Mutations at the interface of a minibinder with a Bacillaceae cytosolic protein

The binder covers two adjoining surfaces of its target, a cytosolic protein from Bacillaceae: an N-terminal helix bearing isoleucine and phenylalanine side chains, and a set of strands that mixes small hydrophobic residues with polar and charged ones. All structures and binding effects described here are computed rather than measured, and may not hold in experiments.

Target sequence: MGIKDFFSNRSETSERHPNDALKTHYFKATKEQAFTEAKAVLQKHYQGEVVTNSPERGEFVYQVKSPKKALIVVTVVSVRAYKTAVDFSVSTETPLPVDFGYSKKIIGTVYSDIQNKLTLIGTGISEQF

Starting binder, 63 residues: MSEEEVAKKLFSLKSKLNNRKITKSDIKELKSIMENYDELFSRKEAIMLRGMYNMMVKQLKAQ

Binder helix 1 lies against target Ile3 and Phe6, while helix 3 meets target Phe7 and runs across the strands. Each mutant is built from and compared with the parent, meaning the best design so far. All mutations are in the binder.

1. E45D shortens Glu45 in helix 3, which rests against target Phe7 and forms a salt bridge with target Arg10. Predicted affinity falls, and the parent is kept. Asp45 retains both contacts, while binder Lys44 leaves target Val73 and binder Leu40 gains target Ile3. The shorter acid may reach its partners only through a small shift of the helix.

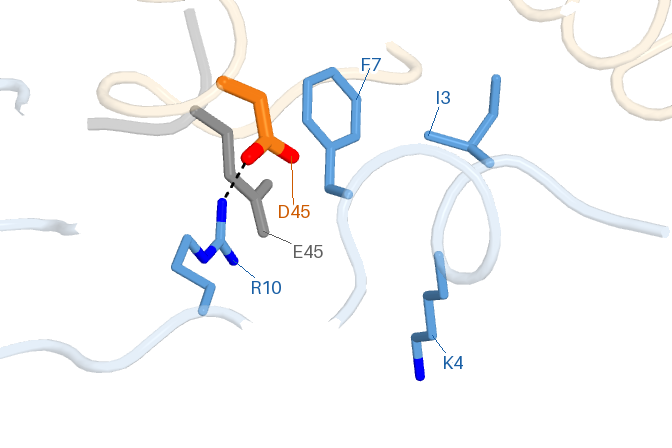
E45D beside target Phe7 and Arg10, with the old side chain in gray, the new one in orange and target residues in blue. Throughout, dashed lines are the polar contacts of just the one model drawn; the text counts only contacts that most of the models share.

2. K58R exchanges one positive side chain for another in helix 3, where Lys58 pairs with target Glu49. The mutation is predicted to be neutral and is not retained. Arg58 keeps the salt bridge, hydrogen-bonds to the backbone of target Val50 and lies against Val51. Either base seems adequate, and the added contacts bring no evident gain.

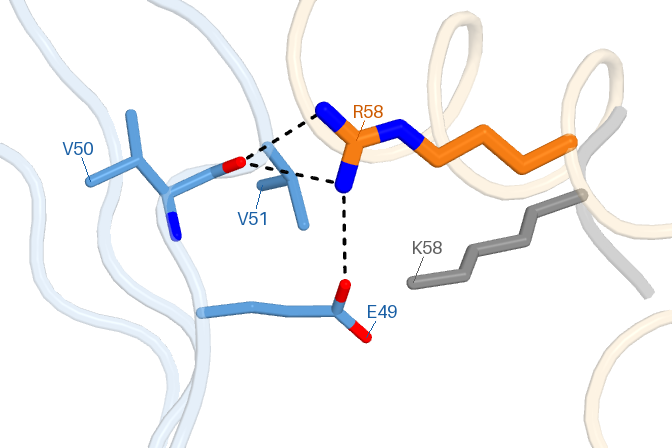
K58R with target Glu49, Val50 and Val51.

3. G51N adds a polar side chain to helix 3 at Gly51, which only grazes target Val51, Thr52 and Val61. The predicted effect is strongly negative. No reliable bound arrangement emerges, probably because the helix passes too close to the strands here to accommodate asparagine.

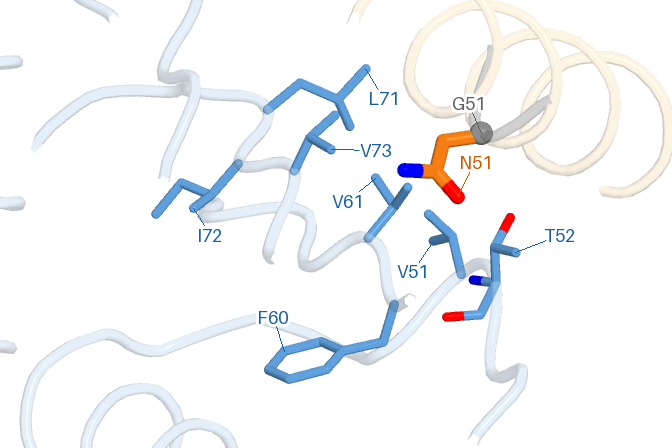
G51N superimposed on the parent's pose, near target Val51, Thr52 and Val61.

4. R43A, E45R and G51I alter helix 3 together. Arg43 pairs with target Glu59 and hydrogen-bonds to the backbone of target Arg57, Glu45 contacts target Phe7 and Arg10, and Gly51 sits close over the strands. The combination is predicted to be highly deleterious, and the binder cannot be placed with confidence. A lost salt bridge, a positive charge facing target Arg10 and crowding at binder position 51 are all plausible causes, but their shares cannot be separated.

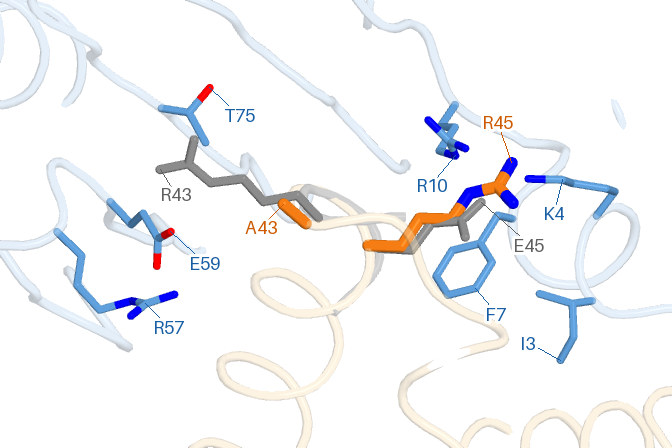
E45R and R43A overlaid on the parent's pose, with target Phe7, Arg10, Arg57 and Glu59.

5. K14R and N18K in helix 1 accompany N54D in helix 3. Lys14 lies against target Phe6, Asn18 hardly reaches target Glu93, and Asn54 hydrogen-bonds to target Thr52 and the backbone of target Val51. Predicted affinity rises, and this mutant becomes the parent. Arg14 stays against target Phe6 and adds a hydrogen bond to its backbone, Lys18 remains peripheral, and Asp54 keeps only the bond to target Thr52. Binder Lys58 also no longer sits near the like-charged target Lys65. The new hydrogen bond and reduced repulsion may both help, although no single mutation can be credited.

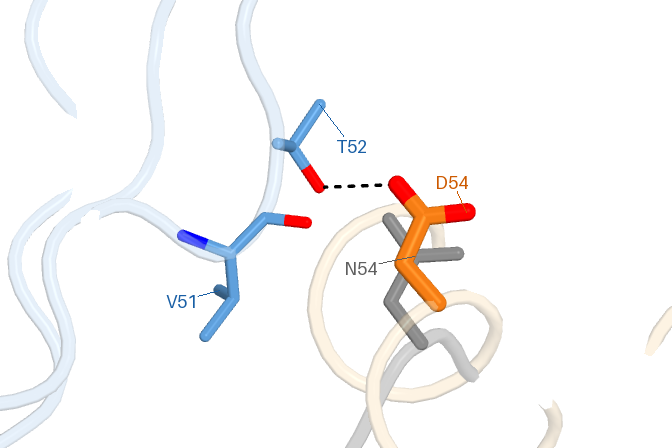
N54D with target Val51 and Thr52.

6. L40M changes a helix 2 residue in light contact with target Ile3, while R43H and E45D change the helix 3 salt-bridge partners of target Glu59 and Arg10. The modelled interaction gets much weaker. Met40 remains marginal and Asp45 keeps its salt bridge, but His43 offers target Glu59 only a hydrogen bond. Binder Lys44 also loses target Glu12 and Val73. E45D is already unfavorable alone, and replacing arginine with a mostly uncharged histidine may add to the cost.

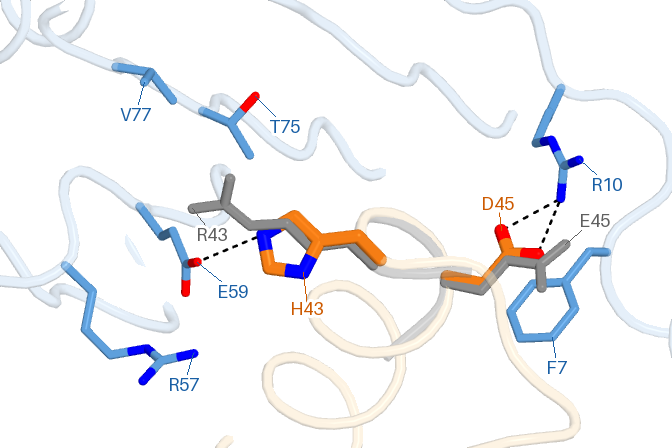
E45D and R43H with target Phe7, Arg10, Arg57 and Glu59.

7. E4F, R50F and D54W replace charged residues with aromatic ones. Glu4 in helix 1 brushes target Met1; in helix 3, Arg50 pairs with target Glu59, and both Arg50 and Asp54 contact target Thr52. Predicted affinity falls sharply. The binding geometry becomes uncertain, perhaps because large rings displace polar contacts on the strands, though the mutations are not tested apart.

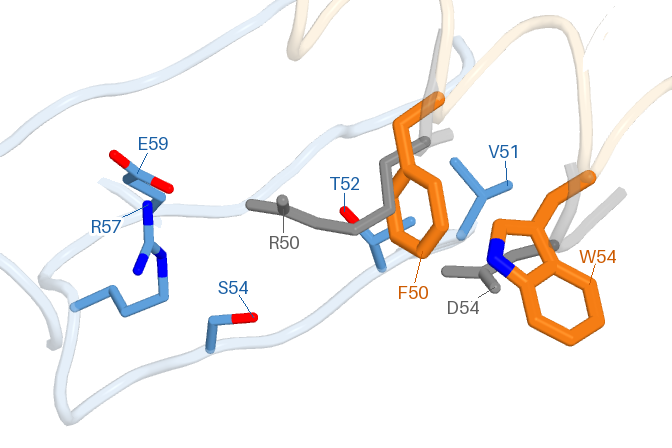
R50F and D54W with target Thr52, Arg57 and Glu59.

8. E4K reverses the charge of Glu4, the helix 1 residue at the fringe of target Met1. The modelled interaction is essentially unchanged, so the parent stands. Lys4 makes the same faint contact, suggesting that charge matters little at this edge.

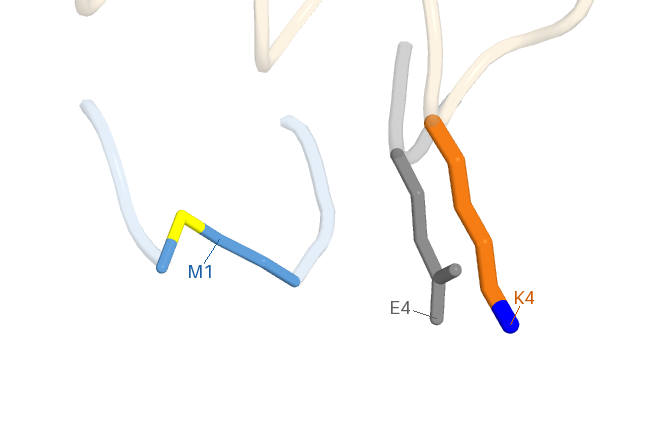
E4K beside target Met1.

9. I47N puts an amide in place of Ile47, which sits against target Glu59 and Val73 from helix 3. This mutation is predicted to be strongly deleterious, and no dependable complex results. Asparagine probably gives up the hydrophobic fit to the target's valine and brings a polar group into a sheltered spot.

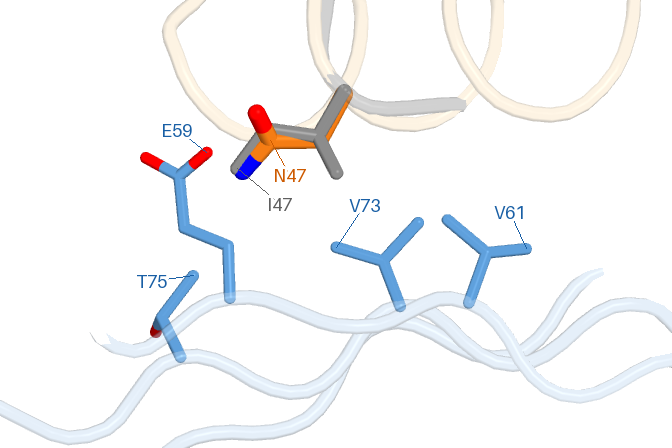
I47N placed on the parent's pose, among target Glu59, Val61, Val73 and Thr75.

10. A7N enlarges Ala7 in helix 1, next to target Gly2 and Ile3. Predicted affinity holds steady, and alanine is kept. Asn7 still touches target Ile3 and hydrogen-bonds to the backbone of target Phe6, but binder Arg14 loses its own bond to that backbone and binder Phe11 leaves target Met1. The gains and losses appear to cancel.

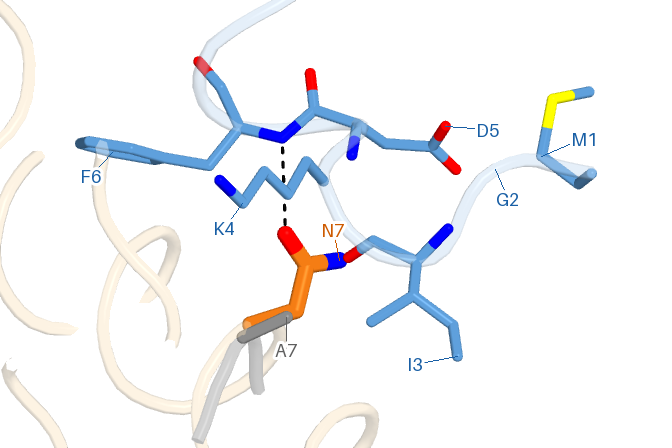
A7N with target Gly2, Ile3 and Phe6.

11. E3D shortens Glu3, which leans on target Ile3 near the start of helix 1. The predicted effect is negligible, and the parent is unchanged. Asp3 makes the same contact, so the extra length of glutamate seems unnecessary here.

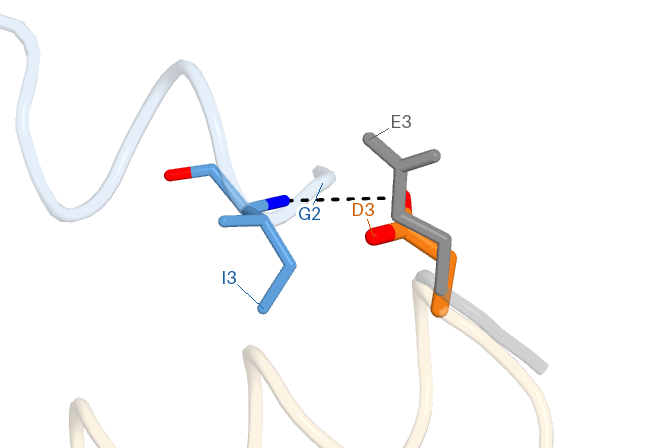
E3D beside target Gly2 and Ile3.

12. K44P introduces proline early in helix 3. Lys44 lies along target Glu12, Val73, Asp87, Phe88 and Ser89, with a salt bridge to Glu12 and a hydrogen bond to the Thr13 backbone. The mutation is predicted to be neutral and is not carried forward. Pro44 only skims target Glu12, Val73 and Ser89, so the contacts do not explain the result. Proline is often tolerated in the first turn of a helix, and the flexible lysine may contribute less than its reach suggests.

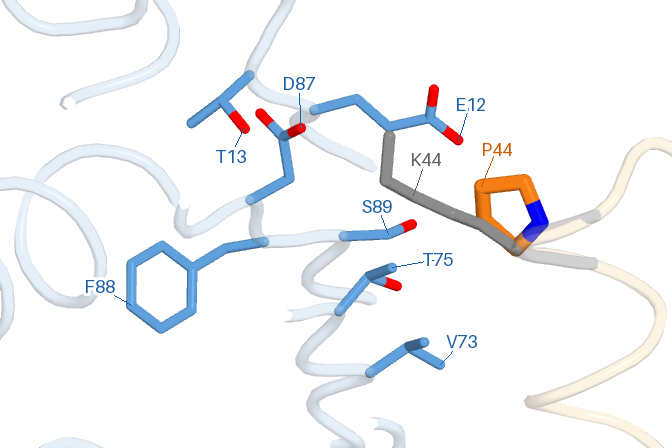
K44P with target Glu12, Thr13, Val73, Asp87 and Ser89.

13. I47Y places an aromatic ring where Ile47 meets target Glu59 and Val73. The modelled interaction gets far weaker, leaving the binder without a well-defined position. Tyrosine is probably too large; together with I47N, this suggests a site that selects for both compact shape and nonpolar character.

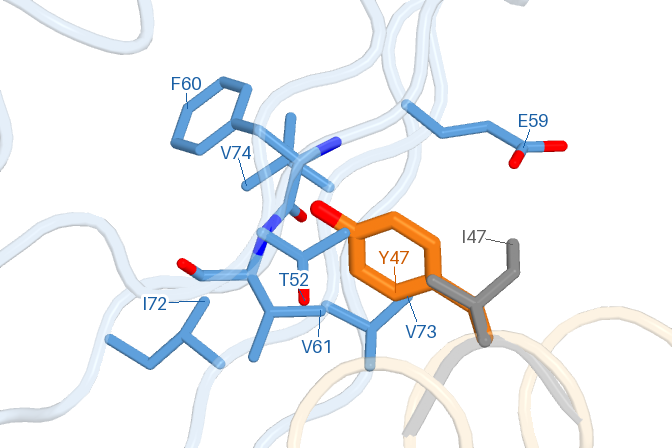
I47Y superimposed on the parent's pose, near target Glu59, Val61 and Val73.

14. L10Y replaces Leu10, a helix 1 residue set against target Phe6. Predicted affinity drops steeply, and the model gives no trustworthy arrangement. The longer, rigid ring and its hydroxyl may not fit where leucine nestles against the target helix.

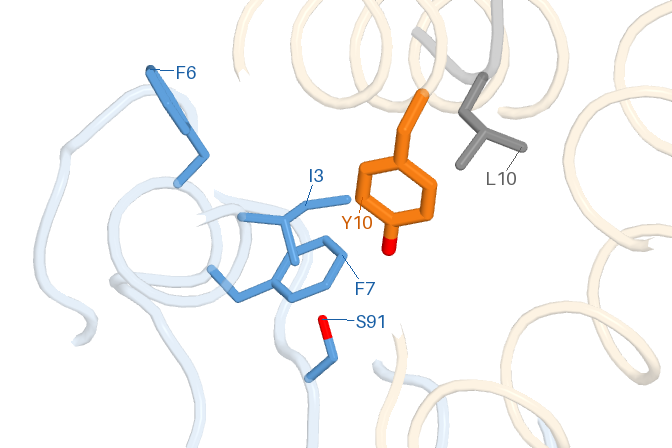
L10Y with target Ile3, Phe6, Phe7 and Ser91.

15. D54F removes the helix 3 carboxylate that hydrogen-bonds to target Thr52. The predicted effect is negative. Phe54 rests on that threonine without bonding to it, binder Arg50 loses contact with it, and binder Lys58 again approaches target Lys65. A large ring seems a poor substitute for a small polar group here, consistent with the mutant containing D54W.

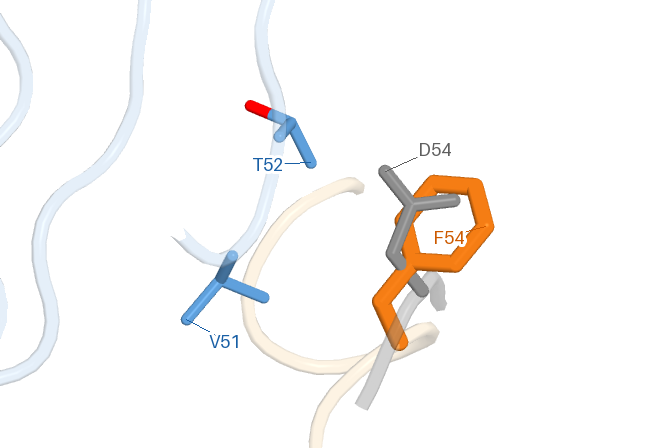
D54F beside target Val51 and Thr52.

16. A46M, G51A and D54V make helix 3 more hydrophobic. Ala46 has no persistent target contact, Gly51 lies just off target Val51, Thr52 and Val61, and Asp54 bonds to target Thr52. Predicted affinity stays about level, and the parent is retained. Met46 remains unengaged, Ala51 meets target Val61, and Val54 meets target Val51. Modest new packing may offset the lost hydrogen bond, and a methyl group appears to fit at binder position 51, at least in this combination.

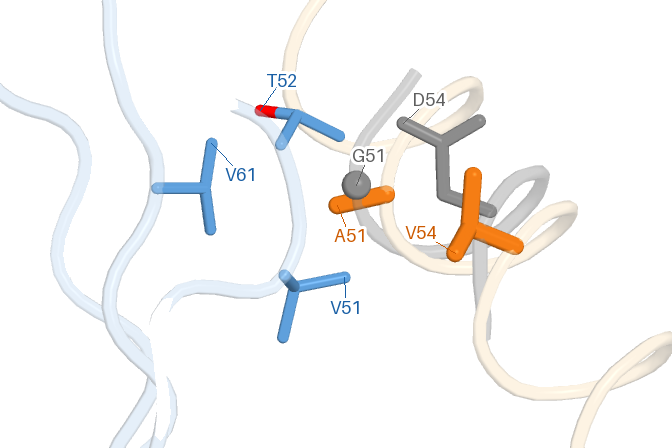
G51A and D54V with target Val51, Thr52 and Val61.

17. R50Y replaces Arg50 in helix 3, which touches target Thr52 and pairs with target Glu59 while lying near the positive target Arg57. The modelled interaction gets weaker. The binder backbone at Tyr50 and Gly51 now hydrogen-bonds to target Thr52, but the salt bridge is gone. That attraction is probably worth more than the new bonds and the relief from repulsion.

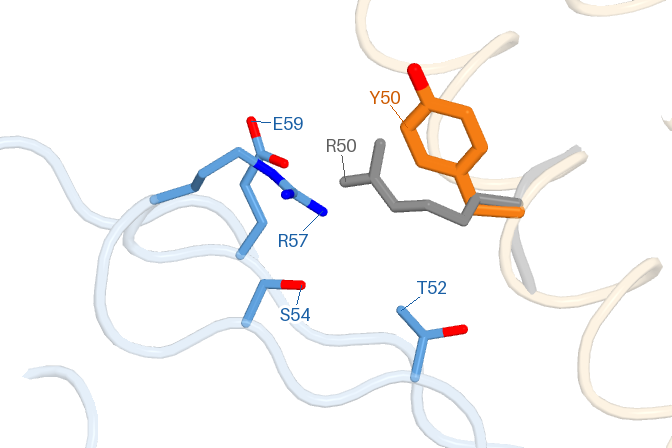
R50Y with target Thr52, Arg57 and Glu59.

18. M48Y puts an aromatic ring in place of Met48, which reaches from helix 3 to target Phe7, Val73 and Ser91. The mutation is predicted to be beneficial and is carried forward. Tyr48 keeps target Phe7 and Ser91, gives up Val73, and gains Phe6 and Leu71. Its ring likely fills the junction between the target's helix and strands more completely, with the target's phenylalanines as aromatic neighbors.

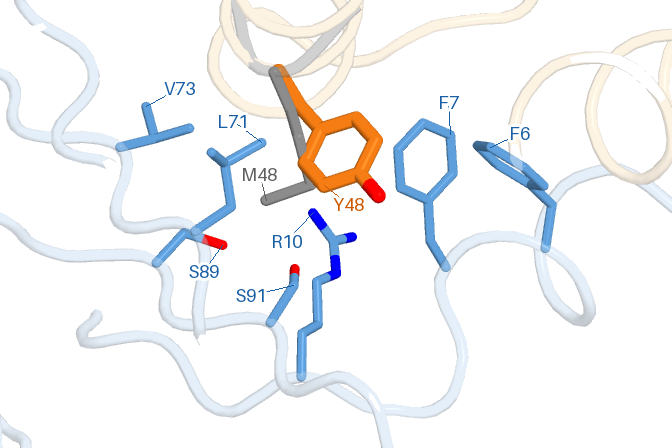
M48Y among target Phe6, Phe7, Leu71, Val73 and Ser91.

The best design overall carries K14R, N18K, M48Y and N54D. Its predicted binding is much stronger than that of the starting binder, and its interface is modelled with confidence.

Final binder: MSEEEVAKKLFSLRSKLKNRKITKSDIKELKSIMENYDELFSRKEAIYLRGMYDMMVKQLKAQ

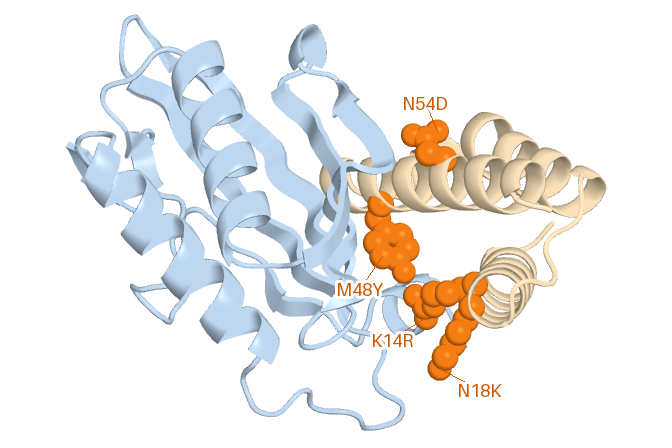
The final complex, with the target in pale blue, the binder in pale orange and side chains that differ from the start as orange spheres.

The predictions favor a binder that surrounds target Ile3, Phe6 and Phe7 with hydrophobic side chains, here Val6, Leu10, Phe11, Phe41, Leu49 and Met52, although only Leu10 among these is tested. Tyrosine is preferred to methionine at binder position 48, where the target's helix meets its strands. Elsewhere the fit appears tighter, calling for leucine at 10, isoleucine at 47, and glycine or possibly alanine at 51.

Around this core, the predictions favor arginine at binder position 50, and probably 43, facing target Glu59, and glutamate at 45 facing target Arg10. Either lysine or arginine serves at 58. Binder Arg14, Lys18 and Asp54 are supported only as a set, while positions 3, 4, 7 and 44 tolerate the single substitutions tried. The changes to avoid are large aromatic rings at binder positions 10, 47, 50 and 54, asparagine at 47 or 51, and a shorter acid at 45.